A binder for the Asp23/Gls24 family protein of Anaerococcus faces a largely helical site where oily side chains lie among polar and charged ones. Burying the oily groups releases water, whereas burying the others costs energy unless they find new partners.

Target sequence: MANNFRNGQVRIANEILDQLAIRASEEINGVHTPQANDNKLNISQNGPKSTVSQVDGKLHVNLIVNLDKNVNVKKTVKDIQENVVRVIESMTGLRVSRVNVDVPKLVF

Starting nanobody (VHH): DVQLVESGGGLVQAGGSLRLSCAASGFTFSSYVMYWGRQAPGKGREWVSGIGKYSDGTAYASSVKGRFTISRDNAKNTLYLQMNNLKPEDTALYYCARIDFRNGEADIYWGQGTQVTVSS

In silico complex, binder last:
């Protein structure tokens, strides 16, 4: 029974976790989000990216986000971390033990 | 037994709207986070949206955000998806799902799906 879910159902679950982390990060003011009419290349390069893994029954979230250049980076990162925990735990019932946020650039 | 029965699909012109429903039975609906997924012809299933037990959080795939609205009525054991501004790429079989996350795996309970076809 467990083996039937590894190729398809496990992949779907990981995508949902990644999407929840991405959406939670985008709720924070100052996180750069693609515009509705941006070309698809800009969306894929500039929007938040997430990798979520499960270690010992708890989630580790690794985010890559770009921030607007005028934000307080430390406060914004803390807000991202707190909201990612809130959204993921409420939506999945799993506990989040680590949220790492990498900010490779500030966007004007 | 968990049963999820989707309805409300159909043929619609691009730019149109549809509202999908999912009737749930065989479990305490209000105790579970619920999801919509879809499968386009020749493609794998993709996640569309999720909603918390008391509607206390929603999440959407980027391809549908701003156009689709998930909601639930726990008194009626029913999950909904309001789909506005439909596009031909939204054509798919739409599934209601309960996902139980555990131990790095997930058990997924699907309905049989309701077909949405968007013509240009």
């Amino acid at each position: 029974m467990a083996n039937n879910f590894r190729n398809g159902q496990v992949r779907i679950a990981n995508e949902i976790l990644d999407q929840l982390a991405i959406r939670a990060s985008e709720e924070i003011n100052g996180v750069h989000t693609p515009q509705a009419n941006d070309n698809k290349l800009n969306i894929s390069q500039n929007g938040p990216k997430s990798t979520v893994s499960q270690v010992d029954g708890k989630l580790h979230v690794n985010l890559i986000v770009n921030l607007d250049k005028n934000v307080n980076v430390k406060k914004t990162v803390k807000d991202i971390q707190e909201n990612v925990v809130r959204v993921i735990e409420s939506m999945t019932g799993l506990r989040v033990s680590r949220v790492n946020v990498d900010v490779p650039k500030l966007v004007f | 037994d968990v049963q999820l029965v989707e309805s409300g699909g159909g043929l619609v012109q691009a730019g149109g709207s549809l509202r999908l429903s999912c009737a749930a039975s065989g479990f305490t609906f209000s105790s579970y986070v619920m999801y919509w997924g879809r499968q386009a012809p020749g493609k794998g299933r993709e996640w569309v949206s999720g909603i918390g037990k008391y509607s206390d959080g929603t999440a959407y795939a980027s391809s549908v955000k701003g156009r689709f609205t998930i909601s639930r009525d726990n008194a009626k054991n029913t999950l909904y998806l309001q789909m506005n501004n439909l596009k031909p790429e939204d054509t798919a079989l739409y599934y209601c799902a309960r996902i139980d996350f555990r131990n790095g795996e997930a058990d997924i309970y699907w309905g049989q799906g309701t077909q949405v076809t968007v013509s240009s």

Every structure and binding verdict here comes from computation rather than experiment. Residues are numbered sequentially along each chain, not by an antibody scheme. Each step makes replacements in the running best, initially the starting nanobody, whose binding loops are CDR1, CDR2 and CDR3.

## Step 1: CDR1 and CDR3

Problem: In CDR1, V33 rests on target M91. In CDR3, F101 nestles among target A13, L17, T92 and L94, N103 grazes target Q54, and I108 lies against target Q9 and I12. How do V33→A, F101→I, N103→D and I108→D fare together?

Solution: The variant ranks lower, with no reliable placement on the target. Lost nonpolar contact may contribute, but no single replacement can be blamed.

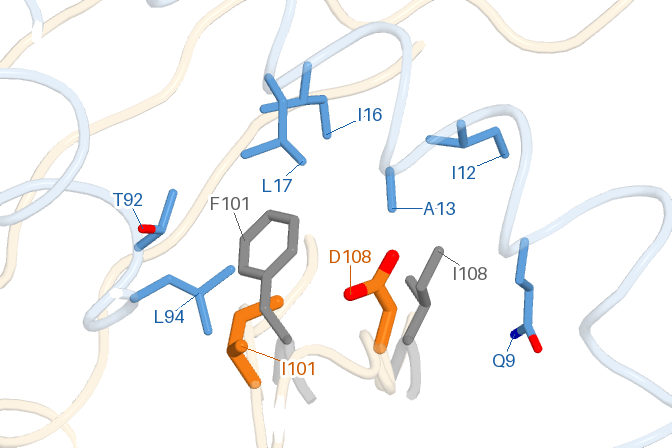
F101→I and I108→D are overlaid on the earlier pose near target I12, L17 and L94, with old side chains gray, new ones orange and target residues blue. Dashes in these pictures mark polar contacts in a single prediction; the discussion ignores those that don't recur across predictions.

## Step 2: Position 35

Problem: Y35 in CDR1 hydrogen-bonds to the backbone of target M91. What does Y35→I do?

Solution: It is computed to be unfavorable, and the pose becomes uncertain. Isoleucine lacks both the hydroxyl and the reach of tyrosine, which probably costs that bond.

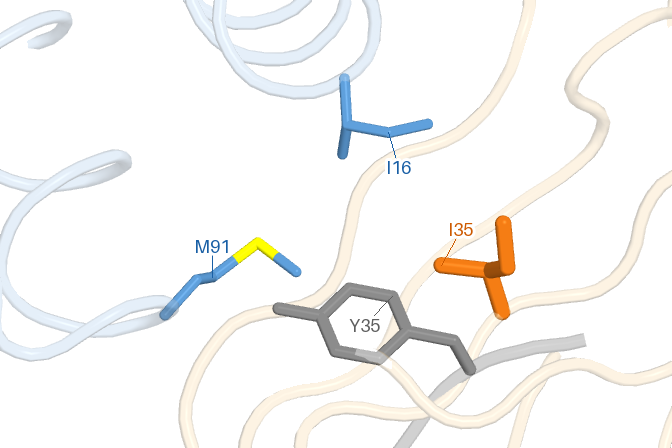
Y35→I appears beside target I16 and M91.

## Step 3: Position 108

Problem: I108 contacts target Q9 and I12. How does I108→D fare alone?

Solution: It ranks worse, leaving no dependable pose. This particular nanobody may have too little grip elsewhere to give up a nonpolar contact.

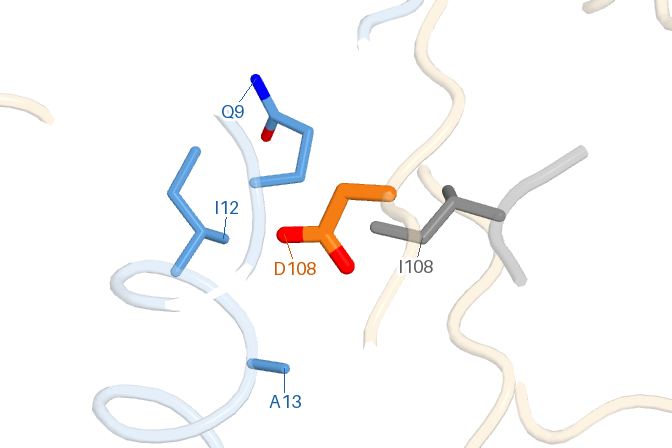
I108→D is shown with target Q9, I12 and A13.

## Step 4: Lysine at 101

Problem: F101 sits against target A13, L17, T92 and L94. What follows from F101→K?

Solution: The result is a poorer predicted binder whose position is unresolved. A charged amine is probably costly to bury among these mostly nonpolar neighbors.

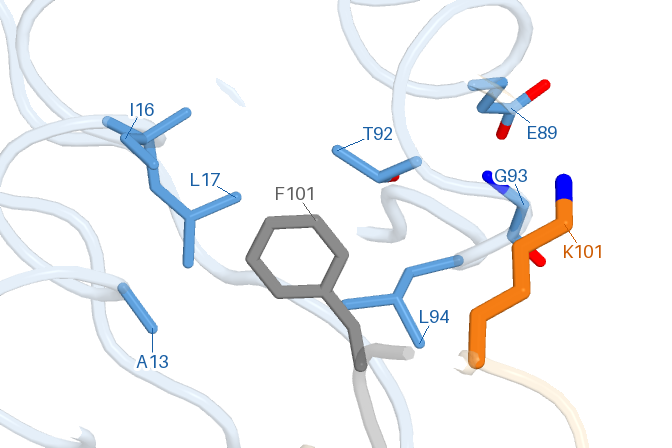
F101→K is overlaid on the earlier pose near target A13, L17, T92 and L94.

## Step 5: Three loops

Problem: Y35 bonds to the backbone of target M91, which I51 in CDR2 brushes. F101 meets the target patch around L17, and I108 meets target Q9 and I12. What about Y35→F, I51→L, F101→Y and I108→T?

Solution: The set ranks lower and cannot be placed reliably. It removes a bonding hydroxyl and adds others at largely nonpolar contacts, and either could matter.

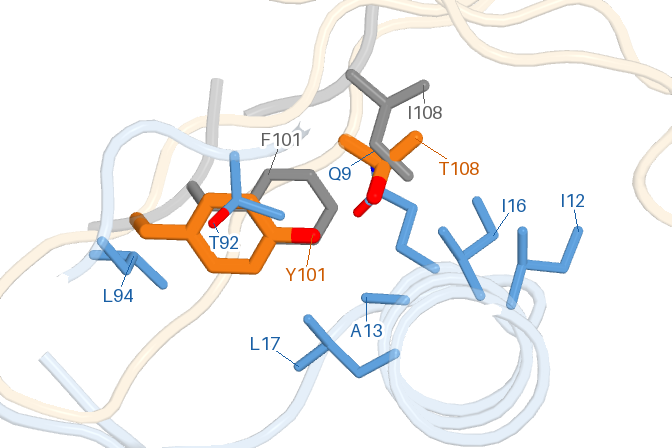
F101→Y and I108→T appear with target Q9, I12, L17 and L94.

## Step 6: Isoleucine at 57

Problem: G57 in CDR2 only skims target M91. How does G57→I rank?

Solution: It ranks far higher and becomes the running best. I57 presses against target V87 and M91, likely covering oily helix surface that glycine leaves open. Elsewhere, binder R45 gains contact with target I12, and binder I108 adds a backbone hydrogen bond with target Q9.

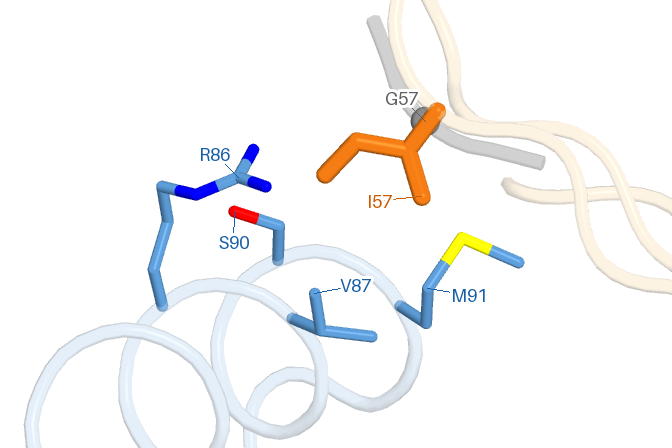
G57→I is shown with target R86, V87, S90 and M91.

## Step 7: Glutamine at 101

Problem: The F101 ring touches target A13, L17, T92 and L94. What is the effect of F101→Q?

Solution: It is expected to reduce affinity greatly, and no clear pose emerges. Even an uncharged polar group seems ill suited to this patch.

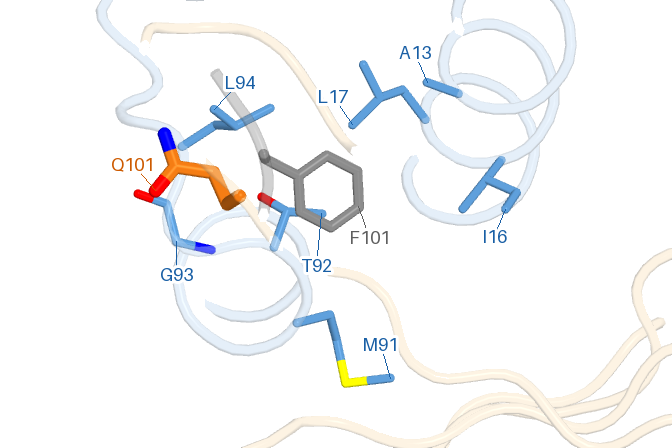
F101→Q appears among target A13, L17, T92 and L94.

## Step 8: Leucine at 101

Problem: Against the same target residues, F101→L trades the ring for a branched hydrocarbon. How does it compare?

Solution: It ranks far worse, with no trustworthy placement. Oiliness alone appears insufficient, so the ring's size and flat shape probably count.

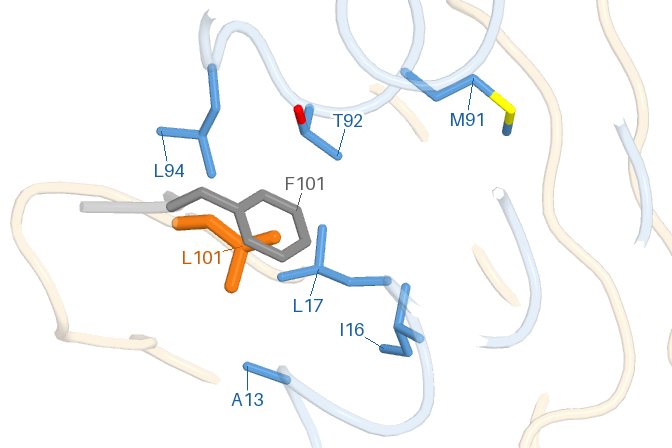
F101→L is drawn with target I16, L17, T92 and L94.

## Step 9: Four replacements

Problem: V33 contacts target M91, and G52 grazes it. F101 occupies its patch, while G104 in CDR3 makes a backbone hydrogen bond with target Q54. What do V33→I, G52→K, F101→K and G104→Y yield?

Solution: They yield a much poorer predicted binder of uncertain pose. F101→K is a suspect, given step 4, though added bulk elsewhere may contribute.

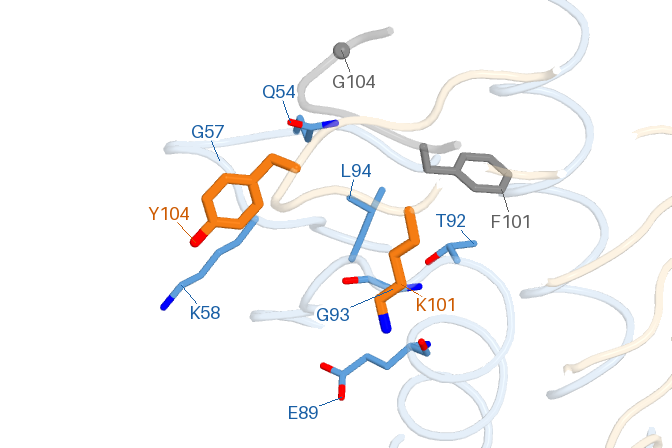
F101→K and G104→Y are overlaid on the earlier pose near target Q54, T92 and L94.

## Step 10: Aspartate at 108

Problem: I108 now touches target Q9 and I12, with a backbone hydrogen bond to the former. What does I108→D do in this nanobody?

Solution: It is computed to be favorable and is carried forward. The pose shifts, leaving D108 just brushing target N3 and N4. Binder W47 gains a backbone hydrogen bond with target E15, binder F101 takes over from G104 in bonding to target Q54, and binder R45 leaves target I12. Only I57 distinguishes this variant from that of step 3, so its grip may let the nanobody settle differently.

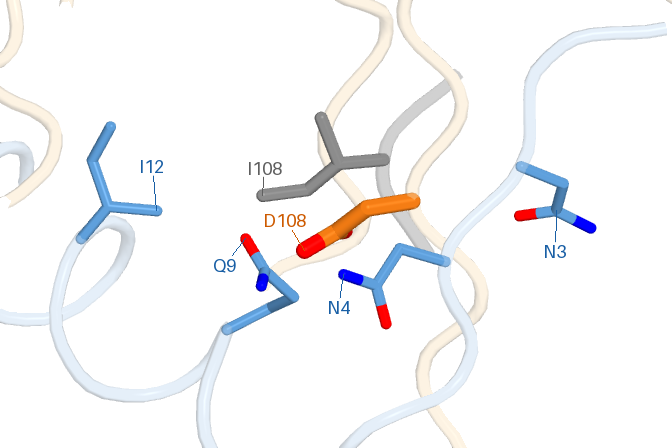
I108→D appears with target N3, N4, Q9 and I12.

## Step 11: Position 100

Problem: D100 in CDR3 has no consistent partner on the target. How does D100→T rank?

Solution: It ranks far lower. T100 finds no partner either, but the pose shifts, reversing the contact changes at binder R45, W47, F101 and G104 from step 10. Direct contacts at position 100 do not explain this, so the effect may run through loop shape.

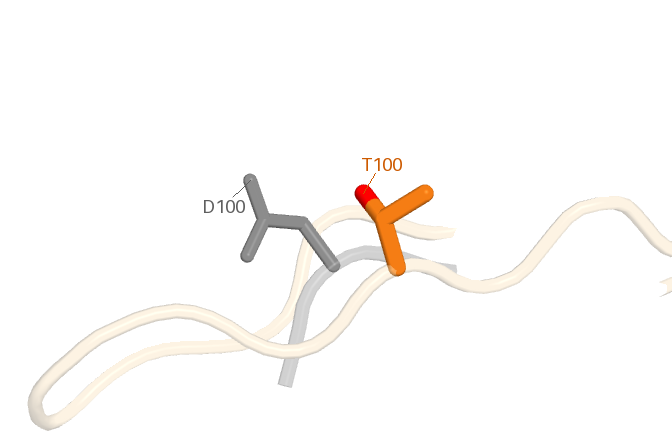
D100→T is shown with no target residue near enough to draw.

## Step 12: Glutamine at 57

Problem: I57 covers target V87 and M91. What happens with I57→Q?

Solution: The replacement is computed to be strongly unfavorable. Q57 keeps contact with target M91 and hydrogen-bonds to target R86, but loses target V87. The new bond apparently cannot repay the lost nonpolar burial.

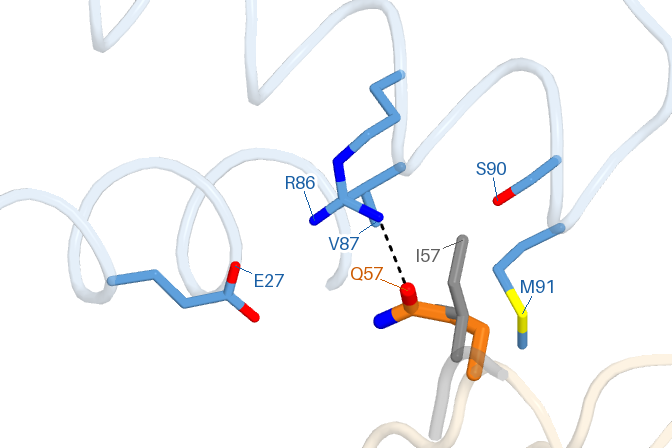
I57→Q is drawn beside target R86, V87 and M91.

## Step 13: Positions 33, 50, 108 and 109

Problem: V33 rests on target M91, which G50 in CDR2 skims. In CDR3, D108 grazes target N3 and N4, and Y109 grazes target A2 and N3. How do V33→W, G50→Q, D108→Y and Y109→S fare?

Solution: Together they rank far worse, and the pose is undetermined. Crowding around target M91 is plausible, but the causes are not separated.

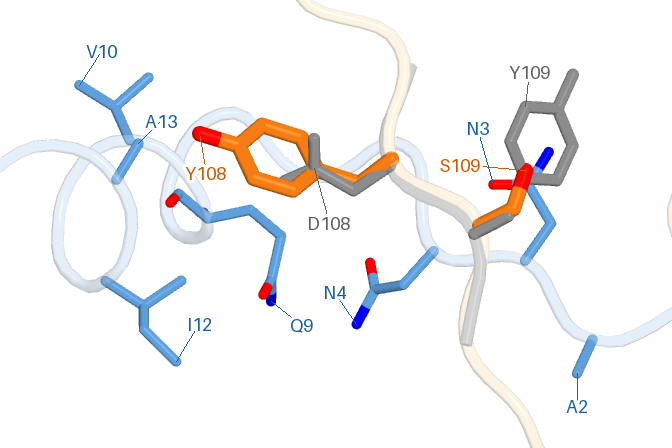
D108→Y and Y109→S are overlaid on the earlier pose near target A2, N3 and N4.

## Step 14: Positions 33, 52, 57 and 100

Problem: V33 and, faintly, G52 touch target M91. I57 covers target V87 and M91, while D100 has no regular partner. What comes of V33→A, G52→N, I57→L and D100→T?

Solution: This better predicted binder becomes the running best. In a shifted pose, A33 and L57 retain their predecessors' contacts, N52 hydrogen-bonds to target S90, and T100 forms a backbone hydrogen bond with target R11. Binder I99 and R102 gain contact with target I16 and L94, respectively. Credit belongs to the set, and comparison with step 11 suggests that T100 depends on its companions.

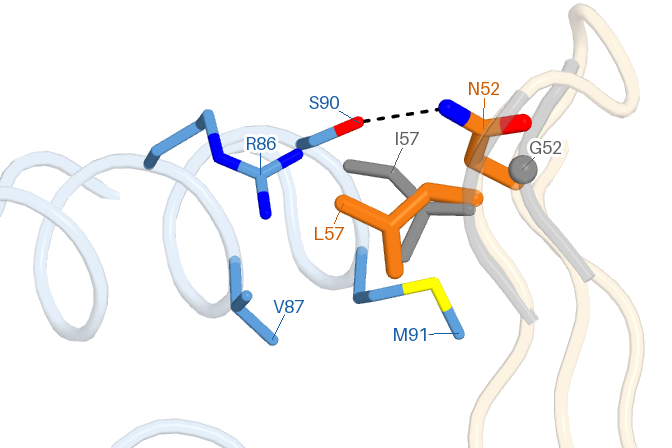
I57→L and G52→N appear with target V87, S90 and M91.

## Step 15: Glycine at 57

Problem: L57 lies against target V87 and M91. What does L57→G do?

Solution: It is expected to reduce affinity sharply, and the placement becomes unreliable. The other contacts apparently cannot make up for uncovering this oily surface.

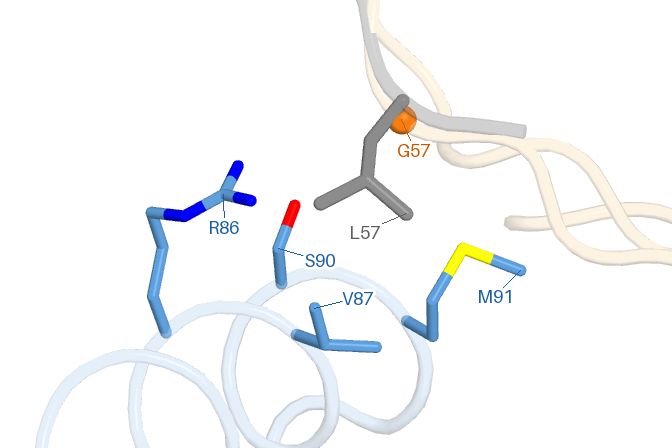
L57→G is overlaid on the earlier pose beside target V87 and M91.

## Step 16: Histidine at 101

Problem: F101 contacts target A13, I16, L17, T92 and L94, and makes a backbone hydrogen bond with target Q54. How does F101→H compare?

Solution: The variant ranks far lower. It adopts a different pose, in which H101 has no lasting target contact. Though aromatic, histidine is probably too small and polar for this patch.

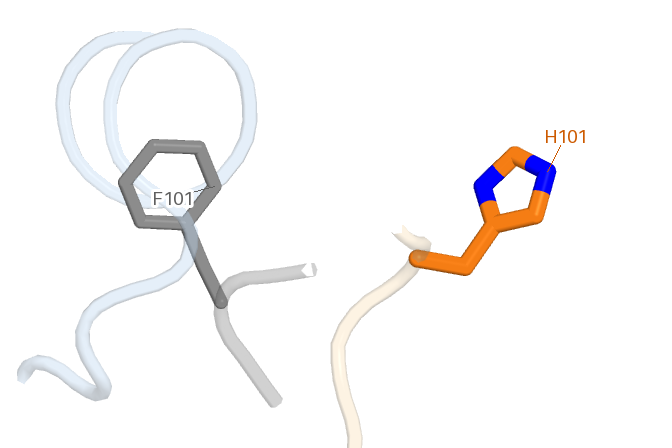
F101→H is shown with the old binder overlaid on the new pose and no target residue near enough to draw.

## What this target wants

The overall best comes from step 14. It carries A33, N52, L57, T100 and D108, ranks far higher than the start, and has a confidently predicted interface.

Final nanobody: DVQLVESGGGLVQAGGSLRLSCAASGFTFSSYAMYWGRQAPGKGREWVSGINKYSDLTAYASSVKGRFTISRDNAKNTLYLQMNNLKPEDTALYYCARITFRNGEADDYWGQGTQVTVSS

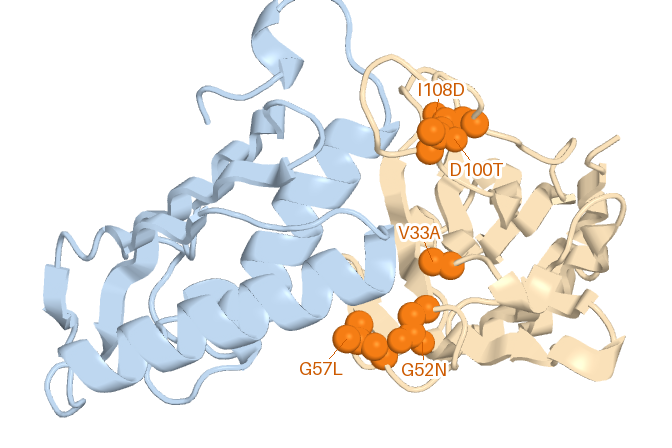
The final complex shows the target in pale blue, the binder in pale orange, and side chains that differ from the start as orange spheres.

The predictions favor two nonpolar anchors on the binder. One is phenylalanine at 101, against target A13, I16, L17, T92 and L94. The other is isoleucine or leucine at 57, over target V87 and M91. They also favor keeping binder Y35 to bond with the backbone of target M91, with a small nonpolar side chain nearby at 33.

In the final model, binder I99 and framework residues W47 and W110 extend the cover over the target helix bearing I12 and I16. Polar links complete the interface: binder N52 bonds to target S90, binder F101 and N103 make backbone bonds with target Q54, and target R11 takes a backbone bond from binder T100 and a salt bridge from binder D108.

The predictions argue against lysine, glutamine, histidine or leucine at 101, glycine or glutamine at 57, and isoleucine at 35. Bulky groups near target M91 are suspect, though tested only in combination. T100 and D108 are favored only in certain backgrounds, so judge them together with the rest of the interface.